# Mutations in a minibinder against a peptidase M41 domain-containing protein

The target is a peptidase M41 domain-containing protein from Mycobacteriaceae.

Target sequence, possibly a single domain of the protein: MAAQLRTDAAEQDRLASAFHEAGHAVAAVVLGGRIHQAVLDTGPARTEYDEPPSSAVGPIAYAGPWCEARALARLAGRYTAPGPRDMQHVLPTNCADWKILIATGGPEAAHGVVPILERCWPAVLTVAGKLFTTGTAGHRDVCAALHLTDDGGPGSVELACIRSGLRAVS

Starting binder sequence: DDDDDELEEFLEDHLMLIFMRFARLYKQLEKAKKDGSNGSKREALAKRLAELEKMEEKILDIYREFRRRREREEERRRRRN

Here is the predicted structure of the unmutated complex.
Amino acid sequence: MAAQLRTDAAEQDRLASAFHEAGHAVAAVVLGGRIHQAVLDTGPARTEYDEPPSSAVGPIAYAGPWCEARALARLAGRYTAPGPRDMQHVLPTNCADWKILIATGGPEAAHGVVPILERCWPAVLTVAGKLFTTGTAGHRDVCAALHLTDDGGPGSVELACIRSGLRAVS
Amino acid sequence: DDDDDELEEFLEDHLMLIFMRFARLYKQLEKAKKDGSNGSKREALAKRLAELEKMEEKILDIYREFRRRREREEERRRRRN
Repeated sequence: MAAQLRTDAAEQDRLASAFHEAGHAVAAVVLGGRIHQAVLDTGPARTEYDEPPSSAVGPIAYAGPWCEARALARLAGRYTAPGPRDMQHVLPTNCADWKILIATGGPEAAHGVVPILERCWPAVLTVAGKLFTTGTAGHRDVCAALHLTDDGGPGSVELACIRSGLRAVS
Repeated sequence: DDDDDELEEFLEDHLMLIFMRFARLYKQLEKAKKDGSNGSKREALAKRLAELEKMEEKILDIYREFRRRREREEERRRRRN
């Protein structure tokens, strides 16, 4: 039953968009940044965040499509990691994320974010759920989803533990 | 192991189902507010929404703890090898 969820196409598109933006938001925070908001319902779906360090630009851009691809696979009853076809579907060459990735070394240079997203999948689920249901999520929502006791930021010891894998699941 | 894989998959699928149920109930409440529905209907919807929100939080906690347990087991296996 769960592998064949009975949803209409609009709900599936919205859920895919929710995971896309949740991926950007969680990656941005884990990499030490601050988001202003993630939104689905007021204008184009987007996550707004402060300019990250140059090394994080590609990873954050990759995180959105990757989380979307994983969610779409789950909706289709597939539990393997997103493959090349999955990624091509969520990363068309005319999209903003693709353009960022090409400018920062291509999608393969950003793959280091994937283990972080897998460790933080419960947080991605939490943020995507809020986006799907209410249409918006803020920085505090992401920090709460990651179970941080601080407000994040570049000096956060908890985020450093997540990035290094010392904190195995968030 | 295959049983742990199936349980993890089941929990993720169940969470997505819960998101859909939560979102549909939330839409019903927002529509009832806009339509000027009687206060009793809006209050009943709000109660159901609050109950579902608490259920979602509990299931997310169960999923997170299950994931943490699996990772601890994998780490022990890696250290033995």

All structures and binding outcomes described here are computed by a model, and none has been measured.

1. D61→A + Y63→F + R67→F is predicted to bind far worse than the starting design, which remains the working design. All three positions lie on the binder's second helix, where Y63 rests against target P122 and L125, R67 touches target V169 and hydrogen-bonds to the backbone of E118, and D61 has no lasting partner. The phenylalanines give up side-chain hydrogen bonding, but the variant cannot be placed reliably on the target, so the cause is uncertain.

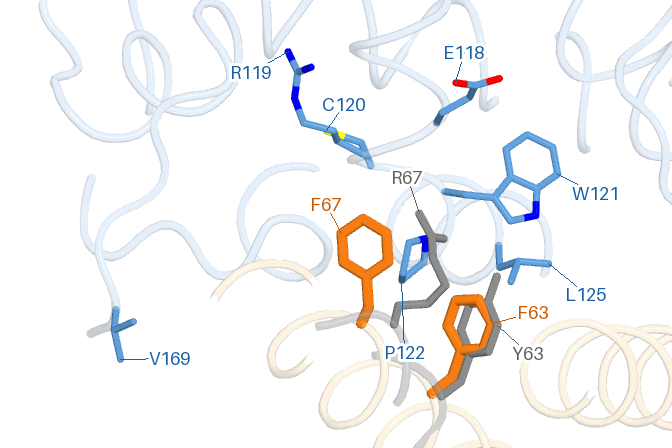
Binder R67→F and Y63→F, with old side chains in gray and new ones in orange, beside target residues in blue, including E118, P122, L125 and V169. Each close-up shows one of several predicted models, with close polar atoms joined by dashes; only those that persist from model to model count as bonds in the text.

2. With M16→Y + Y26→R, on the first helix, predicted binding is much stronger. M16 lies among target F19, A71, R74 and L75; tyrosine leaves A71 but keeps the others and reaches L125. Y26 only grazes target T133, whereas arginine hydrogen-bonds to its backbone, despite the like charge of target R14 nearby. Binder K27 also takes over from R24 in a salt bridge with target E11. The ring may fill its largely hydrophobic site better, and the hydrogen bond may help too. Both mutations enter the working design.

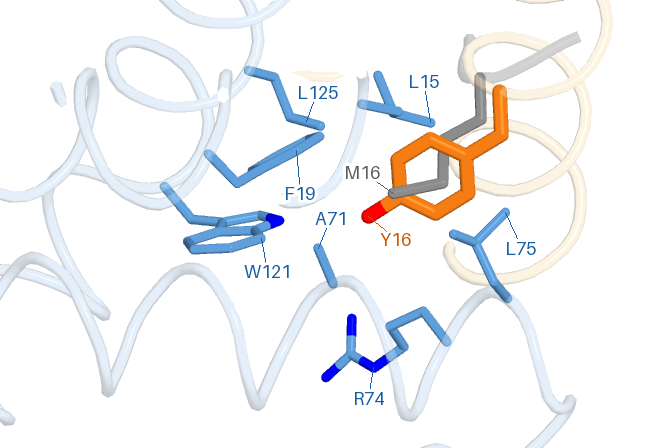
Binder M16→Y among target F19, A71, R74, L75 and L125.

3. L60→I + R64→T + R67→H is predicted to weaken binding and is not kept. On the second helix, L60 lies against target L125 and T126, while isoleucine only brushes T126. T64 retains target P122 but loses the arginine's hydrogen bond to H147, and H67 preserves the bond to the target's E118 backbone. Looser contact along this helix is a plausible cause, though it cannot be assigned to one mutation.

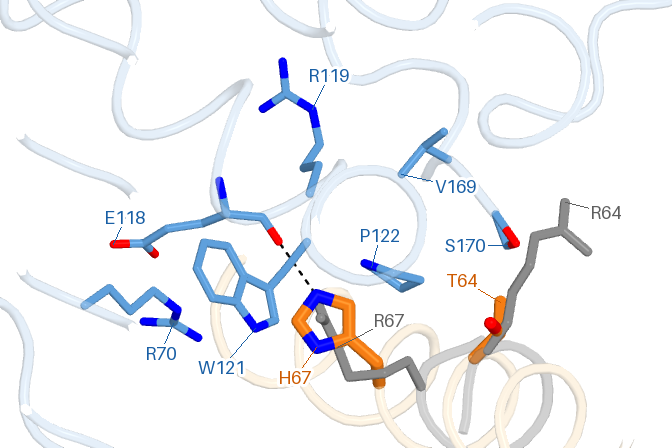
Binder R67→H and R64→T near target E118, R119, P122 and V169.

4. Predicted affinity is far lower for K27→S + L60→I + R67→K, and the working design stands. Serine removes the salt bridge between binder K27 and target E11. K67 touches target P122 and V169 but lacks the hydrogen bond to the E118 backbone. Since I60 here keeps the leucine's partners, target L125 and T126, the lost polar interactions are the most visible explanation, although an effect of isoleucine's shape is not excluded.

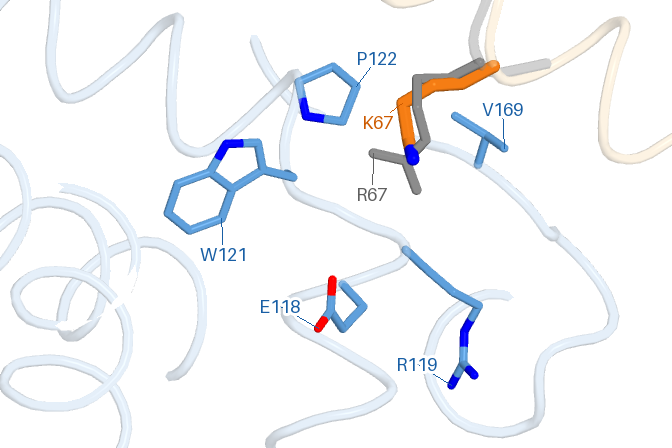
Binder R67→K beside target E118, P122 and V169.

5. Y63→A + E71→D is computed to be strongly unfavorable and is set aside. In the working design, the Y63 ring lies across target W121, P122 and L125, and binder E71, farther along the second helix, meets target A168. No dependable arrangement emerges for the variant. Alanine cannot cover the surface that a ring does, which may explain the loss, but the shorter acid could also contribute.

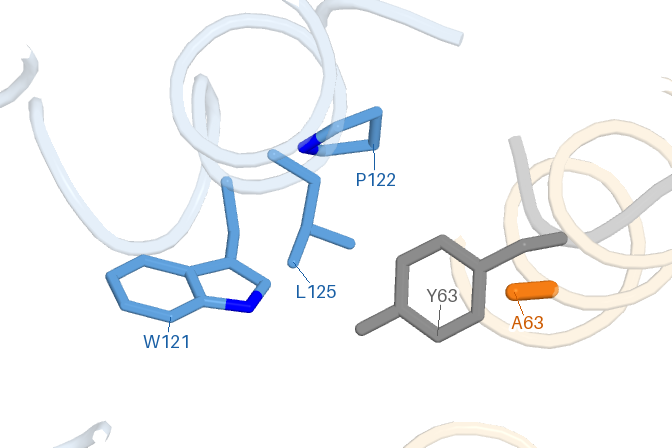
Binder Y63→A with target W121, P122 and L125.

6. For E9→Y + E12→L, early in the first helix, predicted binding is much weaker, and neither mutation is retained. Position 9 contacts target Y79 with either side chain. E12 forms a salt bridge with target R74 and a hydrogen bond with W121; leucine can make neither and keeps only the contact with target L125. Binder D13 also loses its hydrogen bond to target Y79. This region appears to need polar partners.

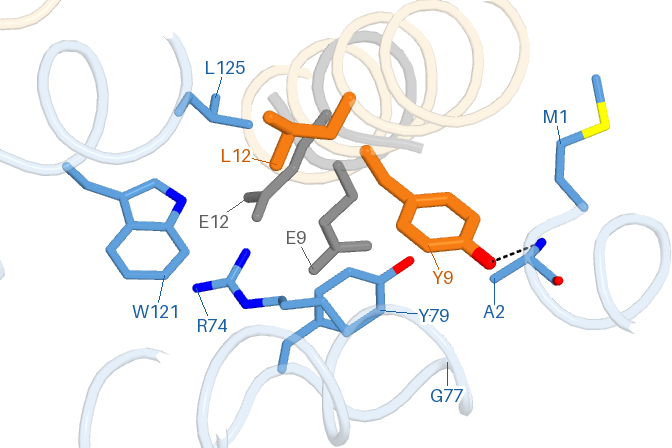
Binder E12→L and E9→Y near target R74, Y79, W121 and L125.

7. E9→D + D13→G is predicted to weaken binding greatly and is discarded. D9 still meets target Y79, but G13 has no side chain to hydrogen-bond with that tyrosine and scarcely reaches it. Glycine may also loosen the first helix here. The second helix is affected as well: binder L60 leaves target L125, and binder R64 trades its hydrogen bond with target H147 for one with the A145 backbone.

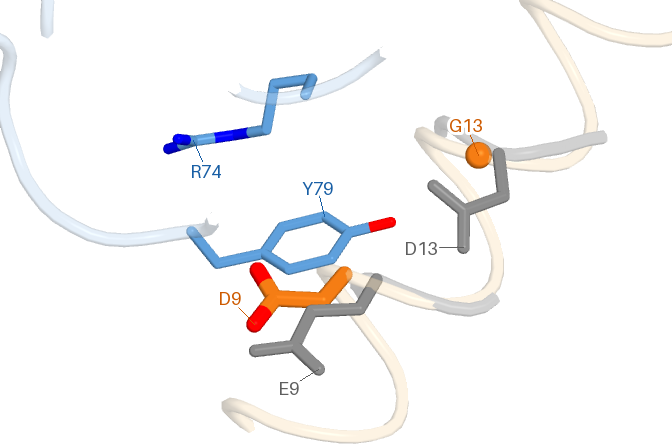
Binder D13→G and E9→D beside target R74 and Y79.

8. The variant L15→F + Y16→H + L60→M is predicted to bind far worse, leaving the working design unchanged. Beforehand, all three positions border target L125: binder L15 only lightly, Y16 from its site among target F19, R74 and L75, and L60 from the second helix. Histidine is smaller and more polar than tyrosine and may suit that site poorly, but without a trustworthy structure the contributions remain unresolved.

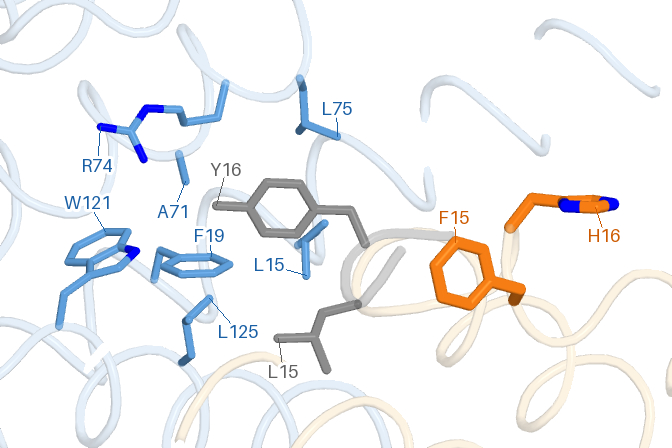
Binder Y16→H and L15→F, with the variant overlaid on the earlier design's pose, among target F19, R74, L75 and L125.

9. E12→L + R67→G + E71→Q gives much lower predicted affinity and is not carried forward. It removes the carboxylate that engages target R74 and W121 and the arginine that bonds to the target's E118 backbone, and it neutralizes the residue beside target A168. The variant has no well-defined placement. Losing polar anchors on both helices at once is a reasonable explanation.

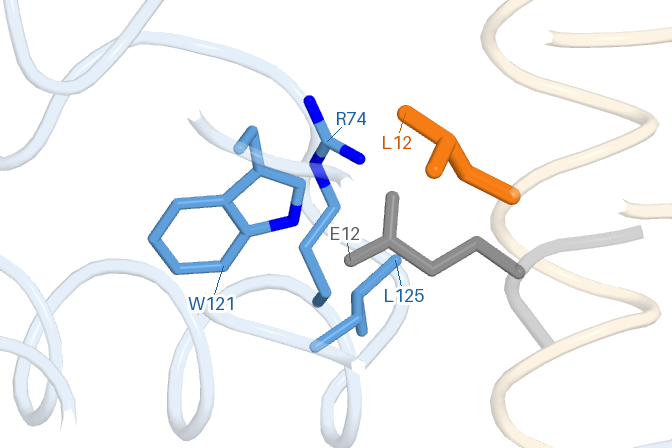
Binder E12→L with target R74, W121 and L125.

10. Y16→F + A23→G + R64→T is predicted to strengthen binding and becomes the working design. F16 keeps the tyrosine's partners and adds target L15 and A71, suggesting that a ring without a hydroxyl settles better into this hydrophobic site. Nearby, binder F19 gains contact with target F19, and binder M20 with target D8 and L75. G23 only skims target E11 and F132, which alanine contacted, and T64 keeps target P122 while losing H147. Whether these two mutations help or are merely tolerated is unknown.

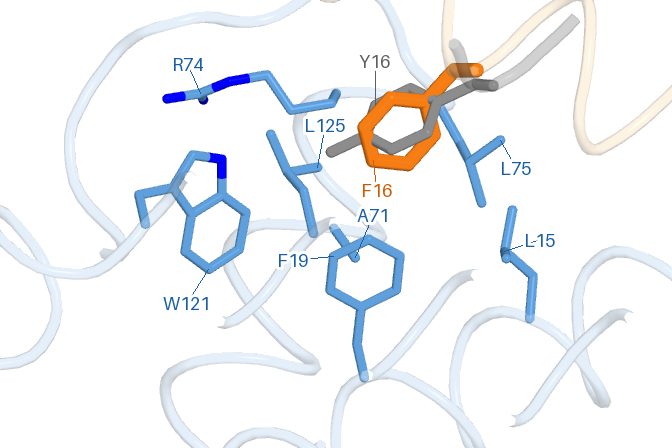
Binder Y16→F among target L15, F19, A71, R74, L75 and L125.

11. Predicted binding is far weaker with E12→S + R24→H, so the pair is dropped. Both original residues form salt bridges from the first helix, E12 with target R74 and R24 with target D8, and E12 also hydrogen-bonds to target W121. A short serine and a mostly uncharged histidine are unlikely to replace these interactions, although the modelled complex is too uncertain to show what they do.

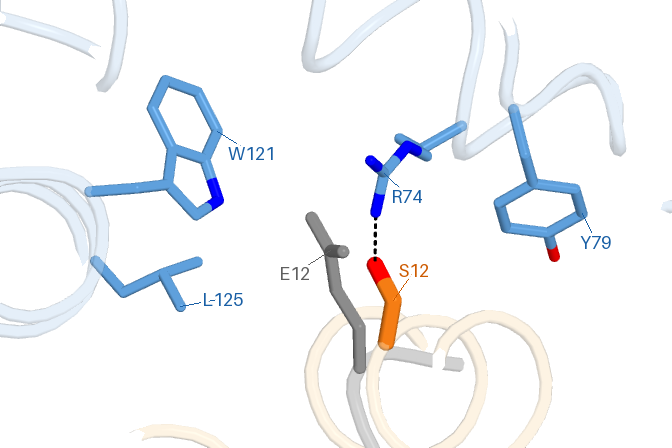
Binder E12→S near target R74, Y79 and W121.

12. E9→R + R24→N + E53→S leaves predicted affinity about the same, and the working design is kept. R9 still lies against target Y79 despite its reversed charge. N24 gives up the salt bridge with target D8 for faint contacts with L5, D8 and E11, and S53, on the second helix, loses a marginal contact with target T133. The R24 bridge thus seems dispensable, which points to E12→S as the likelier cause in variant 11.

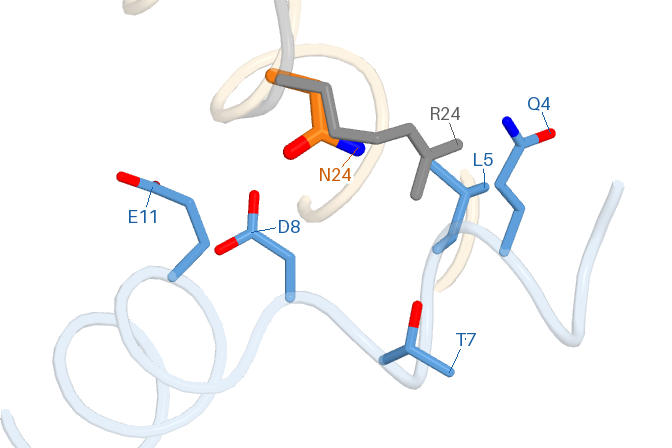
Binder R24→N beside target L5, D8 and E11.

13. E9→K + L60→Q + R67→Q is computed to be unfavorable and is not adopted. K9 maintains contact with target Y79. Q60 stays against target L125 and T126 and adds hydrogen bonds to the L125 backbone and to T126, while Q67 keeps target P122 but loses the bond to the E118 backbone. The new bonds may not repay that loss or the cost of removing a polar amide from water.

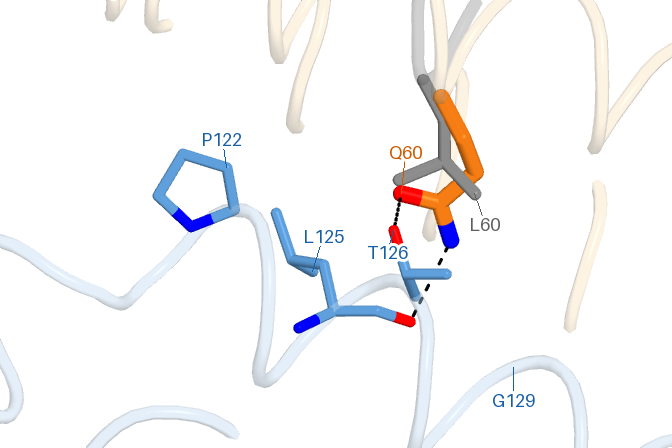
Binder L60→Q with target P122, L125, T126 and G129.

14. With E9→K + D61→A, predicted binding is essentially unchanged, and the working design stays as it is. Lysine touches target Y79 as glutamate does, and position 61 has no persistent target contact in either form. Neither acid appears necessary. By inference, the loss in variant 1 arises at binder positions 63 or 67, and that in variant 13 at 60 or 67.

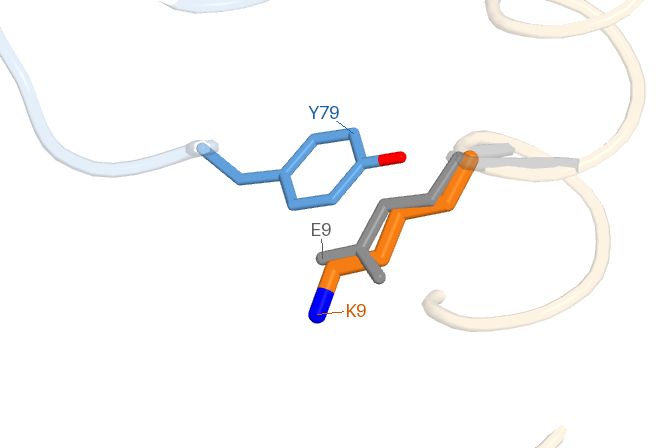
Binder E9→K beside target Y79.

15. R26→E + L60→F is predicted to bind much worse and is rejected. In the working design, R26 forms a salt bridge with target E11 and a hydrogen bond to the F132 backbone. Glutamate makes neither, only grazes target T133, and may be repelled by E11. F60 keeps target L125 and T126, while binder F19, M20 and K27 lose contact with target F19, D8 and E11, respectively. These losses suggest a disturbed first helix, though the bulk of F60 could play a part.

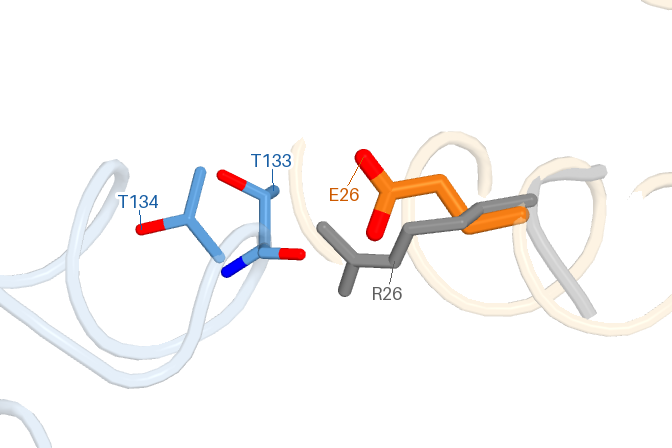
Binder R26→E near target T133 and T134, with the old binder overlaid on the new pose.

16. Predicted affinity is much lower for E12→Q + F19→A, and neither mutation is kept. Binder F19 spans target L15, F19, G129 and F132, a nonpolar patch that alanine would leave mostly uncovered. Glutamine preserves the length of E12 but not the charge that pairs with target R74. Either loss could matter, and the variant's position on the target is too uncertain to distinguish them.

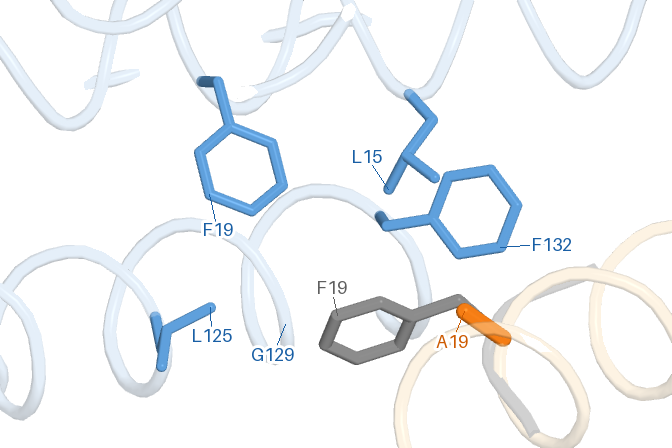
Binder F19→A, with the variant overlaid on the earlier design's pose, among target L15, F19, G129 and F132.

17. E9→L + Y63→K + E71→M is computed to be highly unfavorable, so the working design is retained. Originally, E9 meets target Y79, Y63 covers target W121, P122 and L125, and E71 touches target A168 and V169. The variant yields no credible bound arrangement. Because position 9 has tolerated other residues, a flexible, charged lysine in place of the ring is a likelier cause, though E71→M cannot be ruled out.

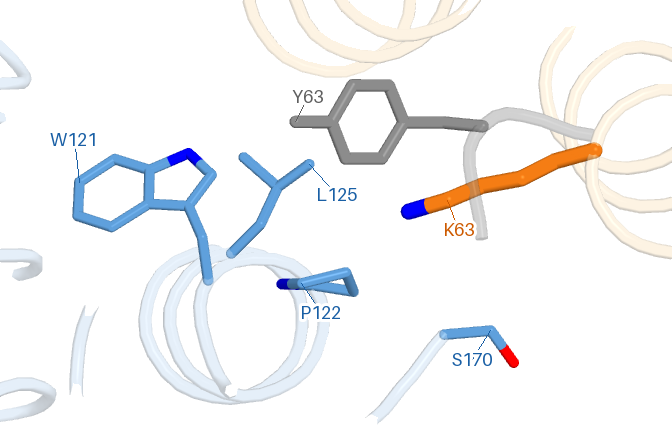
Binder Y63→K with target W121, P122, L125 and S170.

18. E9→V + F19→I + K27→V is predicted to weaken binding sharply and is not taken up. V9 remains against target Y79. I19 keeps target G129 and F132 but no longer reaches target L15 and F19, and V27 loses the lysine's contacts with target T7 and E11. Binder M20 also shifts from target D8, Q12 and L75 to L15. Hydrophobicity without a ring's reach may be insufficient at position 19, and three β-branched residues may destabilize the helix.

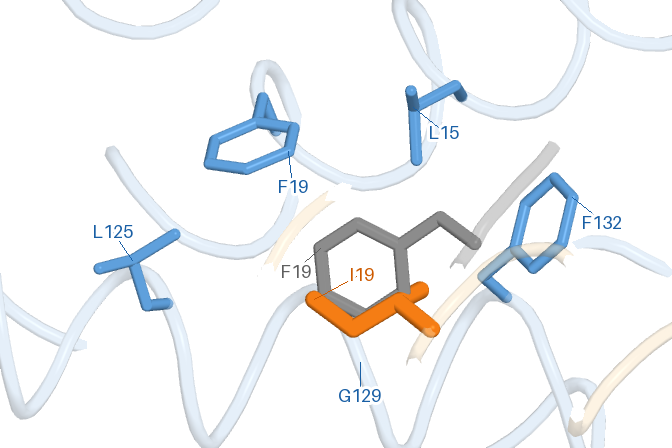
Binder F19→I among target L15, F19, G129 and F132.

The best design overall is variant 10, which differs from the starting design by M16→F + A23→G + Y26→R + R64→T and is predicted to bind far better.

Final binder sequence: DDDDDELEEFLEDHLFLIFMRFGRLRKQLEKAKKDGSNGSKREALAKRLAELEKMEEKILDIYTEFRRRREREEERRRRRN

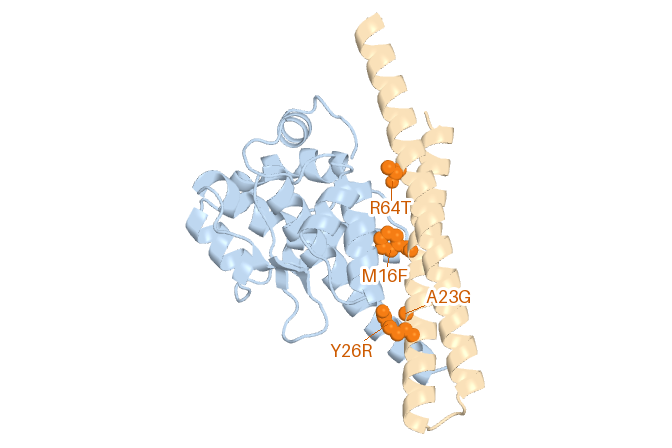
The whole final complex, with the target in pale blue, the binder in pale orange and the side chains that differ from the start as orange spheres.

For this target, the predictions favor an aromatic core presented by two helices. Binder position 16 is best served, among the residues tried, by phenylalanine in the site lined by target L15, F19, A71, R74, L75 and L125. Binder F19 covers the adjoining patch toward target G129 and F132, and binder Y63 lies over target W121, P122 and L125. Leucine at binder position 60 completes the surface against target L125 and T126.

Around this core, the predictions favor specific polar partners: binder E12 for target R74 and W121, binder D13 for target Y79, binder R26 for target E11 and the F132 backbone, binder K27 beside target T7 and E11, and binder R67 for the target's E118 backbone. Binder positions 9, 24, 53 and 61 appear more permissive. Since every variant combines mutations, these preferences are inferences. The changes to avoid are those that accompany weaker predicted binding: removing the charge at 12, reversing it at 26, shortening 13 or 27, giving up the six-membered rings at 16, 19 or 63, and replacing L60 or R67.